The target is a FadR/GntR family transcriptional regulator from Tropicimonas sp., possibly just one domain of it: MDNGTFGKLEQTTLSQRASAELLRFIGENGLAPGDSLPSASSLAEQFGVSRTVIREALQHLQGQGIIRTINGRTSQVRGVGPNVLQVYFRHALNTVERSHVELMEVRRGLEVEAARLCALRRAPGDLEELSRLIQSMASTSDLNDYAELDARFHLAIASFSGNTVLRQLLFALRDQLREASVMGLKNSVQRGVFEQVQIRHDELFAAIAAQDPDAAMSAMLHHMNDAESYLAEVVA

The starting binder is a nanobody, numbered sequentially along its chain: QVQLQESGGGLVQAGGSLRLSCAASGSISSNNIVTWYRQAPGKQREWVATMFRGGRATYASSVEGRFTLSRDNAKNTVYLQMNSLKPEDTAVYYCNLVRGGEDYWGQGTQVTVSS

Predicted complex (target, then binder):
């Protein structure tokens, strides 16, 4: 019994507080992805708690995707790796009947704002990348290749928006975006309107090139409404 | 320094045709992106057509089949041929050139289609 006065609930509360202090320590010391935390023994001494409390706190941070354990001994600030939001959305798609409709509603909000910010903030070189993606889409007839390029085009807009949080949110959705695109594209081909999909992309590029945030919002909204329409017909 | 000037606007009856020109100082080549926009009174600026690098032309659904982009490199000019004009085509038409990641605008030319 490390402190004689604490029960199981009190230990959990203490580990939650230690987790918060560890998160503060990471921020205050400017630890970046790949940087190591002090050992569990050192942290226990510094925080005046048991090693068990520190291990639980580290497990909380690891479960949140903030740190990882290397070789079973050292905890590091987490860089590139599985995104907790990606796991959530994969689960939501499999366990919530209307998840595709609800994801499209969220996507519309995020991507309309991404287009607005992209039009305001894009650098000269960003247009070259967007143009390359648009031209690649126009030259491919394979729907899976088109859907991959479409996903890359939308993620590029999010990246060029200059909003890192928005980019990360859309990155977490990228597999669901690709899957929905394939479904919608198949419907657009069956309806004989696949050229309209490309025209919507061209319109969006033109609005971003013009640095016209209102036109970019309108073009993205038109694109998302078309995509939702095509998807709704498939899943109805 | 690139300067753009639109011309060829005017008054025309419904069903008529006009040819707009976008002349640039310096070369307009297949490696530049040229876009036409239009803006009617009280409305947002609207995309009309784009000529991408390599010559692929694309058109808004509202003008598809009626408008055609072309270019004359000898004159450093891009043309928008507008056929079967409708009153809803009435607007100020602007050309935009994207070159080296920078964009340049003309001052616009008025097109008025009477019913």
């Amino acid at each position: 019994m490390d402190n004689g006065t604490f029960g199981k609930l009190e230990q959990t509360t203490l580990s939650q507080r230690a987790s918060a202090e560890l998160l503060r320590f990471i921020g205050e010391n400017g630890l970046a992805p790949g940087d190591s935390l002090p050992s569990a023994s050192s942290l226990a001494e510094q925080f005046g708690v048991s090693r068990t409390v520190i291990r639980e706190a580290l497990q909380h941070l690891q479960g949140q995707g903030i740190i990882r354990t290397i070789n079973g001994r050292t905890s590091q600030v987490r860089g590139v790796g599985p995104n907790v939001l990606q796991v959530y959305f994969r689960h939501a798609l499999n366990t919530v009947e209307r998840s595709h409709v609800e994801l499209m509603e969220v996507r519309r909000g995020l991507e309309v704002e991404a287009a607005r910010l992209c039009a305001l903030r894009r650098a000269p070189g960003d247009l070259e990348e967007l143009s390359r993606l648009i031209q690649s889409m126009a030259s491919t007839s394979d729907l899976n290749d088109y859907a991959e390029l479409d996903a890359r085009f939308h993620l590029a807009i999010a990246s060029f928006s200059g909003n890192t949080v928005l980019r990360q949110l859309l990155f977490a959705l990228r597999d669901q975006l690709r899957e929905a695109s394939v479904m919608g594209l198949k419907n657009s081909v069956q309806r004989g309107v696949f050229e309209q999909v490309q025209i919507r992309h061209d319109e969006l590029f033109a609005a971003i090139a013009a640095q016209d945030p209102d036109a970019a919002m309108s073009a993205m909204l038109h694109h998302m409404n078309d995509a939702e329409s095509y998807l709704a017909e498939v899943v109805a | 320094q690139v300067q753009l000037q639109e011309s060829g606007g005017g008054l025309v009856q419904a069903g008529g045709s006009l040819r707009l020109s976008c002349a640039a100082s310096g070369s307009i080549s297949s490696n530049n992106i040229v876009t036409w926009y239009r803006q009617a009174p009280g409305k947002q600026r609207e995309w009309v057509a784009t000529m991408f690098r390599g010559g692929r032309a694309t058109y808004a659904s509202s003008v598809e089949g009626r408008f055609t982009l072309s270019r004359d490199n000898a004159k450093n000019t891009v043309y928008l041929q507008m056929n079967s004009l409708k009153p809803e085509d009435t607007a100020v038409y602007y050309c935009n050139l994207v070159r080296g990641g920078e964009d340049y605008w003309g001052q616009g030319t008025q097109v008025t289609v009477s019913s």

The site is mostly helical, taking in parts of the target from Arg122 to Ala138 and from Gln196 to Ser218. It mixes nonpolar side chains, such as Ile199, Phe205 and Ala210, with charged ones, such as Arg122, Asp202 and Asp212. The nanobody meets it with both its CDR loops and its framework. All structures and binding effects here are computed, and none comes from a laboratory measurement. Each variant is compared with the parent, the best design up to that point.

## Variant 1: Arg56→Thr

Arg56→Thr, in CDR2, is predicted to weaken binding. The parent's arginine hydrogen-bonds to the target's Gln135, rests against Ala138 and forms a salt bridge with Asp202. Threonine is short and uncharged, so it probably cannot fill these roles, although the variant has no reliable pose to inspect. Arg56 stays.

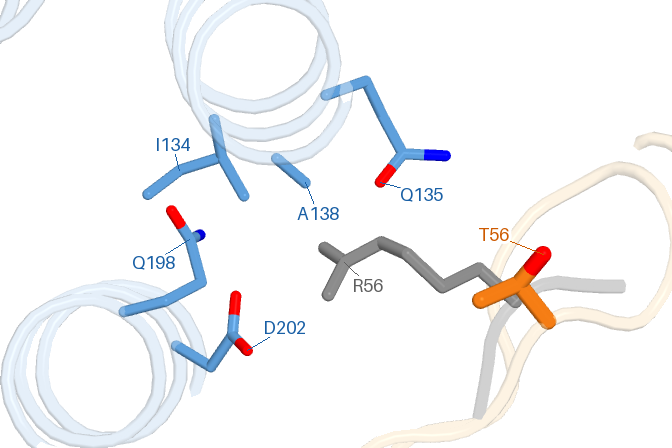
Arg56→Thr overlaid on the parent's pose, with the old side chain gray, the new one orange and target residues, including Gln135, Ala138 and Asp202, blue. The close-ups each come from a single predicted structure, whose polar contacts are dashed; the text goes by what most predictions agree on, which may be fewer bonds.

## Variant 2: Arg53→Leu

Weaker binding is predicted for Arg53→Leu, also in CDR2. Arg53 hydrogen-bonds to the target's Gln135 through its backbone, which leucine could do too, so that contact does not explain the result. The variant's placement is uncertain, but losing a positive charge near the target's Glu128 may matter. Arg53 is kept.

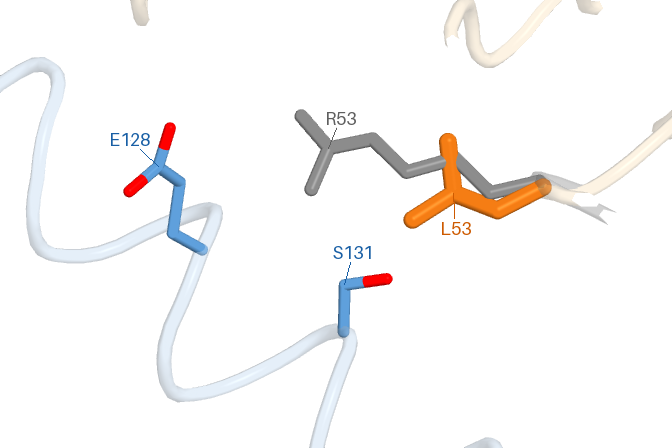
Arg53→Leu overlaid on the parent's pose, with target Glu128 and Ser131.

## Variant 3: Asp103→Glu

In CDR3, Asp103→Glu is predicted to strengthen binding. Glutamate keeps aspartate's salt bridge to the target's Arg122 and also packs against Pro124, plausibly because it is one methylene longer.

Elsewhere, the binder's Ile33 and Val98 gain contact with the target's Ser131 and Glu128, respectively. The binder's Tyr37 stops packing against Ala206 but adds a hydrogen bond to the backbone of Ala210. The benefit may therefore be spread across the interface. This variant becomes the parent.

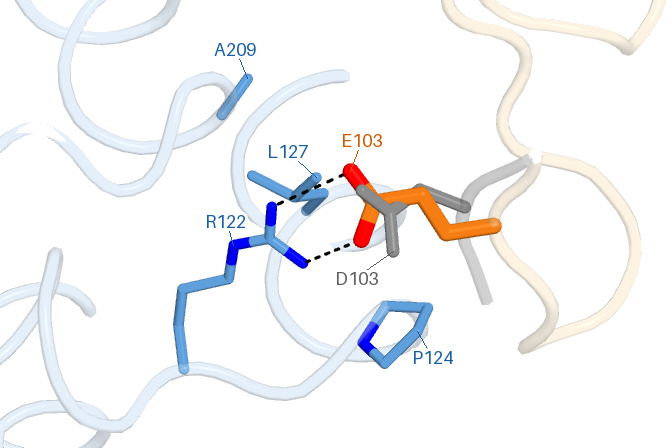
Asp103→Glu with the parent overlaid on the variant's pose, showing target Arg122, Pro124, Leu127 and Ala209.

## Variant 4: Arg56→Ile

Arg56→Ile is predicted to weaken binding sharply. In this parent, the arginine lies against the target's Ala138 and pairs with Asp202. Isoleucine could offer nonpolar contact but has no charge for the aspartate, a likely reason for the loss. No dependable pose emerges, and the mutation is dropped.

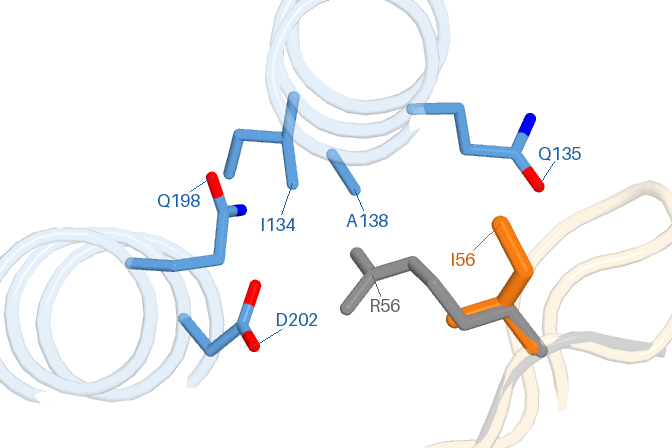
Arg56→Ile overlaid on the parent's pose, near target Gln135, Ala138 and Asp202.

## Variant 5: Ala57→Leu

The prediction for Ala57→Leu, in CDR2, is stronger binding. Neither side chain makes a lasting contact with the target. Elsewhere, the binder's Tyr37 regains its packing against Ala206, while Ile33 loses touch with Ser131. These changes offer no clear explanation, though leucine might help settle the loop between the binder's Arg56 and Thr58. Leu57 joins Glu103 in the new parent.

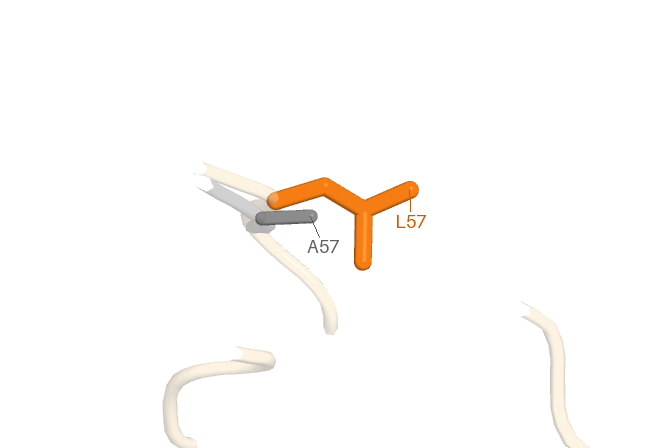
Ala57→Leu, with no target residue close enough to be drawn.

## Variant 6: Arg56→Trp

A large loss of binding is predicted for Arg56→Trp. The arginine here engages the target's Gln135, Ala138 and Asp202, whereas the variant cannot be placed with confidence. Tryptophan is large and can donate a hydrogen bond, but it is rigid and neutral, which suggests that size cannot stand in for a flexible, charged side chain. The parent is unchanged.

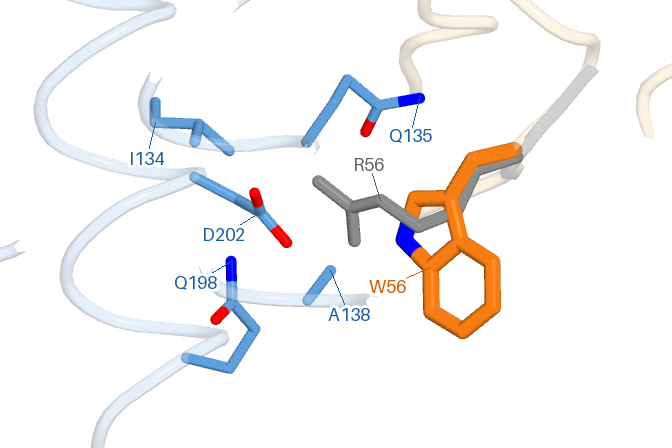
Arg56→Trp overlaid on the parent's pose, beside target Gln135, Ala138 and Asp202.

## Variant 7: Val98→Leu

Val98→Leu, in CDR3, leaves predicted binding about the same. Both nonpolar side chains sit against the target's Leu127. The binder's Glu103 trades contact with Pro124 for Leu127, while Ile33 comes away from Phe205 and Phe52 from Ser131. The extra carbon seems to rearrange packing without a net benefit, and Val98 stays.

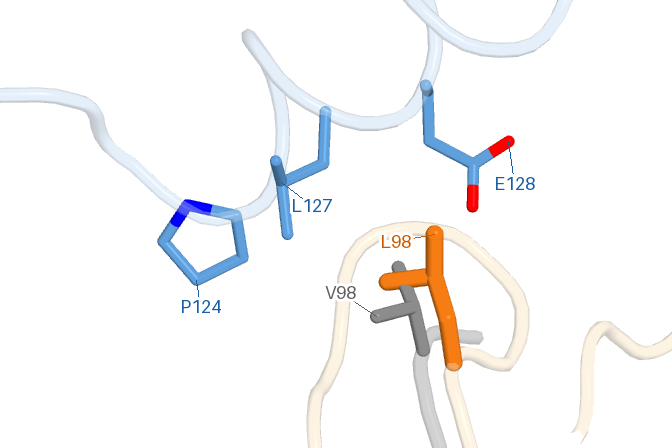
Val98→Leu among target Pro124, Leu127 and Glu128.

## Variant 8: Arg56→Met

Arg56→Met is predicted to weaken binding greatly, and it yields no trustworthy pose. Methionine resembles arginine's flexible stem, which suits contact with the target's Ala138. It lacks the guanidinium tip, which suits Gln135 and Asp202, so that tip is probably what counts. The mutation is not kept.

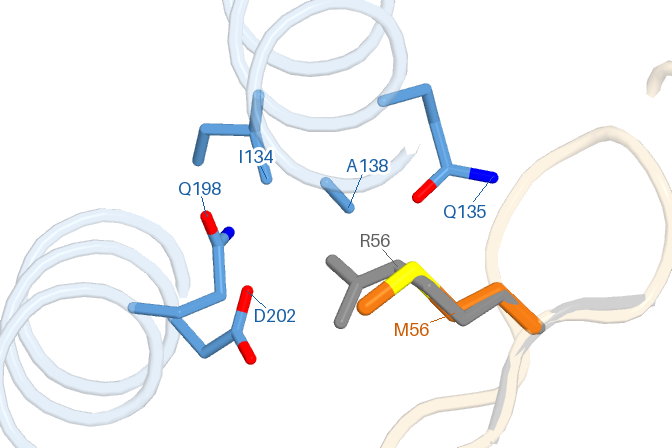
Arg56→Met overlaid on the parent's pose, with target Gln135, Ala138 and Asp202.

## Variant 9: Arg56→Ser

With Arg56→Ser, predicted binding falls steeply. Serine is polar, but it is probably too short to replace the hydrogen bond to the target's Gln135, and it cannot form a salt bridge with Asp202. Its actual contacts are unknown because the pose is unresolved. The parent keeps its arginine.

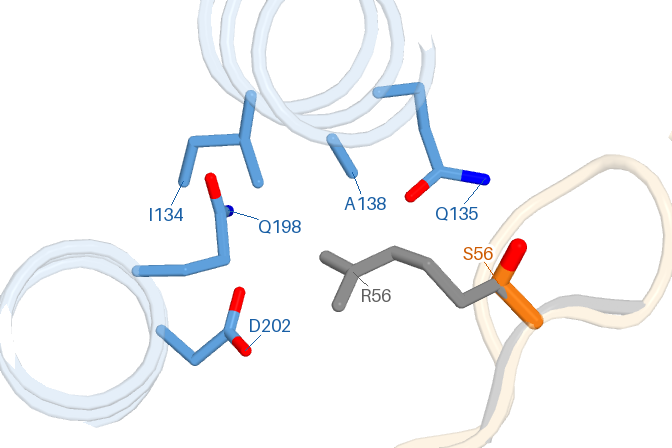
Arg56→Ser overlaid on the parent's pose, near target Gln135, Ala138 and Asp202.

## Variant 10: Glu102→Tyr

Glu102→Tyr, in CDR3, is predicted to weaken binding substantially. Both residues only graze the target's Pro124, and the binder's Ile33 even regains contact with Ser131, so the contacts do not account for the loss. Removing the negative charge or adding a bulky ring may disturb the loop or its surroundings. Glu102 remains.

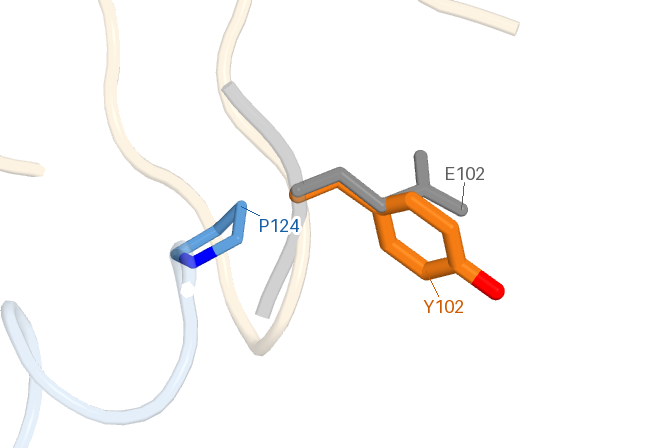
Glu102→Tyr next to target Pro124.

## Variant 11: Arg99→Lys

Binding is predicted to weaken with Arg99→Lys, in CDR3. The positive charge is preserved, and either residue makes only marginal contact with the target's Glu128. The binder's neighboring Val98, however, loses its packing against Leu127, so arginine may help position this part of the loop. Arg99 is retained.

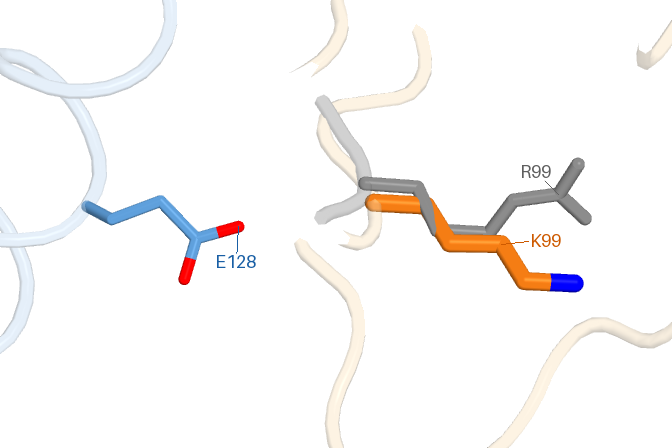
Arg99→Lys next to target Glu128.

## Variant 12: Glu103→Ser

Glu103→Ser is predicted to strengthen binding greatly. The pose shifts, and position 103 gives up its salt bridge with the target's Arg122 and its contact with Pro124. Serine instead hydrogen-bonds to the backbone of Ala210 and nestles against Ala210 and Gln211.

The binder's Arg45 gains a salt bridge with the target's Asp212, and Trp47 and Thr58 gain packing against Ile199. Meanwhile, the binder's Tyr37 loses its backbone hydrogen bond to Ala206 and its packing against Ala206 and Ala210. Glutamate may have been the better acid for reaching Arg122, but a small polar residue appears to allow a better fit overall. The new parent carries Leu57 and Ser103.

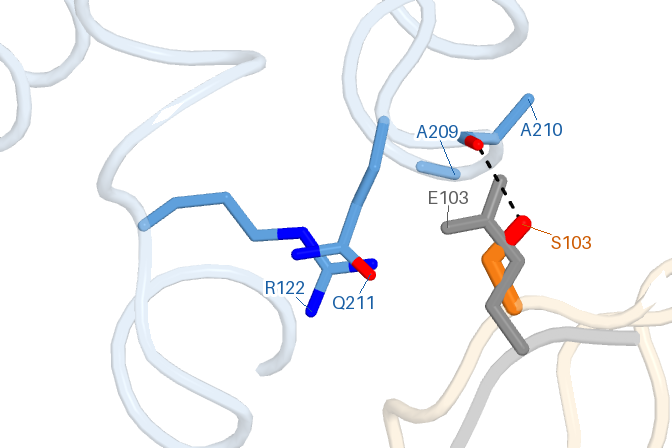
Glu103→Ser with the parent overlaid on the variant's pose, showing target Arg122, Ala209, Ala210 and Gln211.

## Variant 13: Ser103→Trp

For Ser103→Trp, the prediction is much weaker binding. Serine sits close against the target's Ala210 and Gln211, hydrogen-bonding to the Ala210 backbone. An indole ring probably cannot fit there, and it also lacks the charge that lets an acid pair with Arg122. No convincing pose is found, and Ser103 stays.

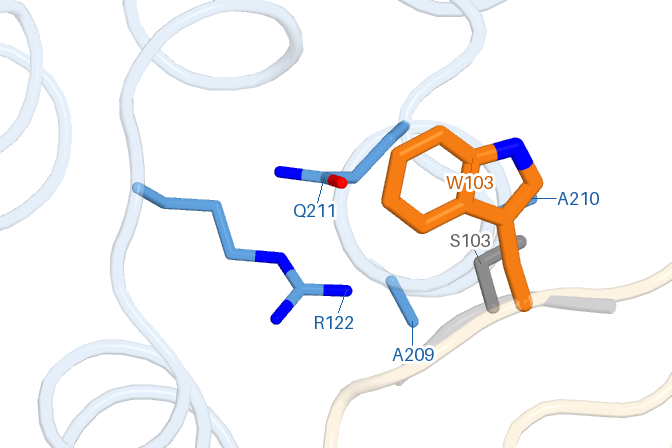
Ser103→Trp overlaid on the parent's pose, with target Arg122, Ala210 and Gln211.

## Variant 14: Glu102→Asp

Glu102→Asp makes little difference to predicted binding. The shorter acid loses glutamate's faint contact with the target's Pro124, which therefore seems dispensable. Together with the tyrosine result, this suggests that negative charge or modest size matters more here than touching the target. The parent keeps Glu102.

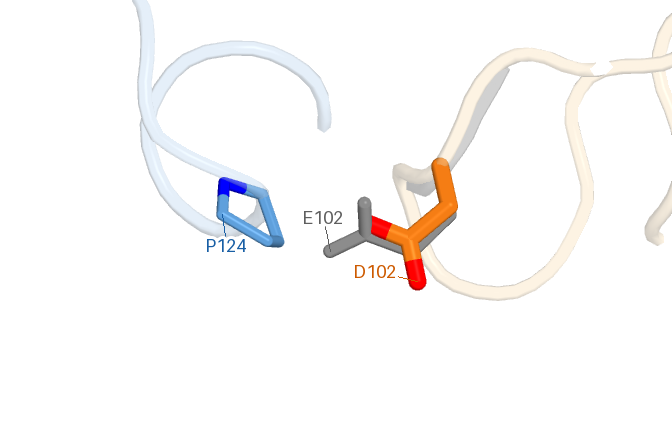
Glu102→Asp near target Pro124.

## Variant 15: Ile28→Leu

In CDR1, Ile28→Leu is predicted to leave binding essentially unchanged. Neither isomer is in sustained contact with the target, and a similar nonpolar side chain presumably serves the loop equally well. The mutation is not carried forward.

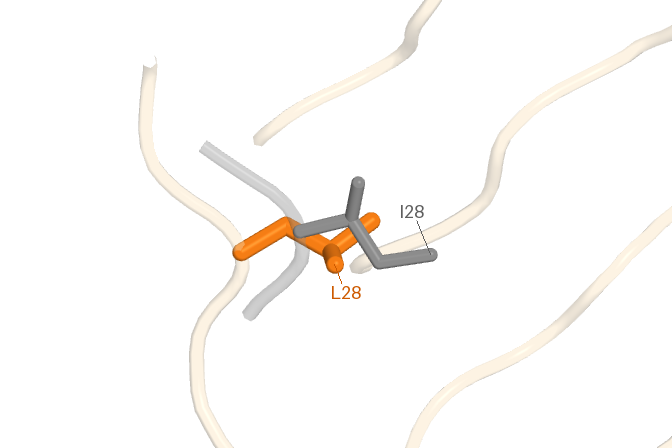
Ile28→Leu, with no target residue near enough to be shown.

## Variant 16: Thr58→Asp

Thr58→Asp, in CDR2, is predicted to weaken binding severely. Threonine packs against the target's Ile199 and Asp202 and hydrogen-bonds to Asp202. Aspartate removes the hydroxyl donor and the methyl group, and would put one negative charge beside another. Repulsion is a likely cause, though the variant's pose is too uncertain to show it. Thr58 stays.

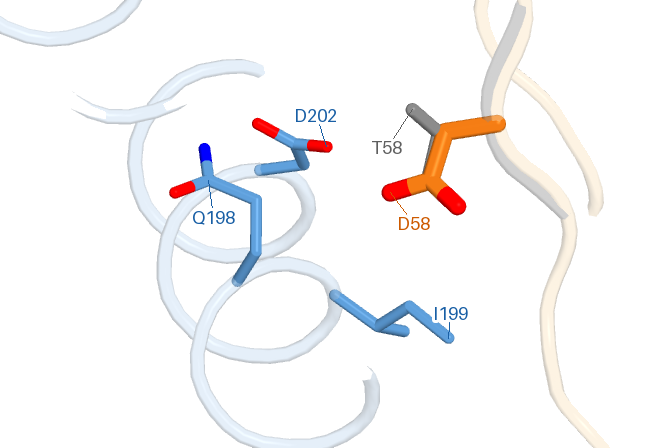
Thr58→Asp overlaid on the parent's pose, with target Gln198, Ile199 and Asp202.

## Variant 17: Tyr59→Glu

Predicted binding holds roughly steady with Tyr59→Glu, in CDR2. Either residue merely brushes the target's Ile199. An acid is tolerated here but not at neighboring position 58, probably because this side chain does not engage the target's Asp202. Tyr59 is kept.

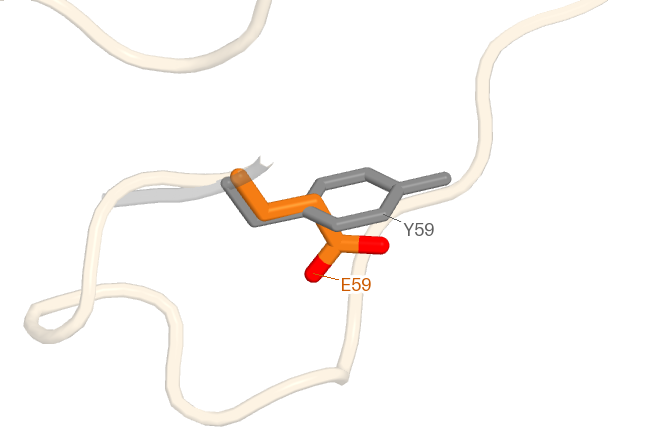
Tyr59→Glu, with no target residue within drawing range.

## The final design

The best design is variant 12, which differs from the start by Ala57→Leu and Asp103→Ser. It is predicted to bind far more strongly, and its interface is modelled with confidence.

Its sequence is: QVQLQESGGGLVQAGGSLRLSCAASGSISSNNIVTWYRQAPGKQREWVATMFRGGRLTYASSVEGRFTLSRDNAKNTVYLQMNSLKPEDTAVYYCNLVRGGESYWGQGTQVTVSS

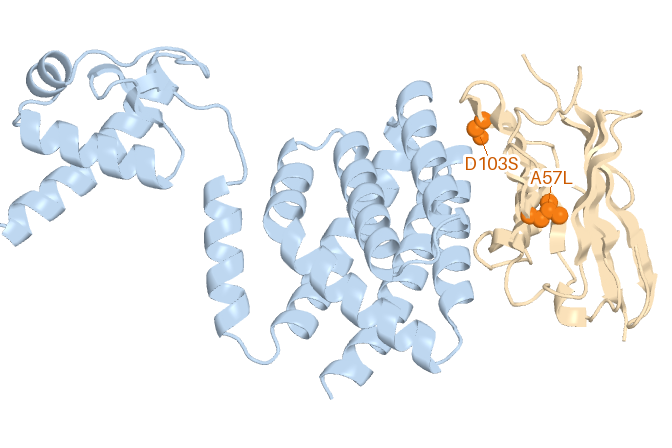
The final complex, with the target pale blue, the binder pale orange and the side chains that differ from the start as orange spheres.

## What this target wants

The predictions favor a CDR2 built around the target's Asp202. Binder position 56 needs arginine's reach and positive charge, and every neutral replacement tried weakens predicted binding. Position 58 favors a small hydrogen-bond donor such as threonine over an acid. Arginine is also preferred to leucine at 53, where it pairs with the target's Glu128 in the final model. Leucine beats alanine at 57, apparently indirectly.

In CDR3, the predictions favor a small polar residue at 103, against the target's Ala210 and Gln211, even at the cost of a salt bridge. Arg122 is instead met by the backbone of the binder's Gly101. An acid suits 102, and arginine suits 99 better than lysine. Large aromatic side chains are best avoided at 102 and 103, while 28, 59 and 98 tolerate the changes tried.

Untested positions complete the modelled interface. The binder's Ile33 and Phe52 cover the target's Phe205, Trp47 covers Ile199, and Asn96 and Trp105 cover Ala210, while Arg45 pairs with Asp212 and Ser61 hydrogen-bonds to Gln196. Overall, the predictions favor keeping this packing, with positive charge facing the target's acids and no added negative charge beside Asp202.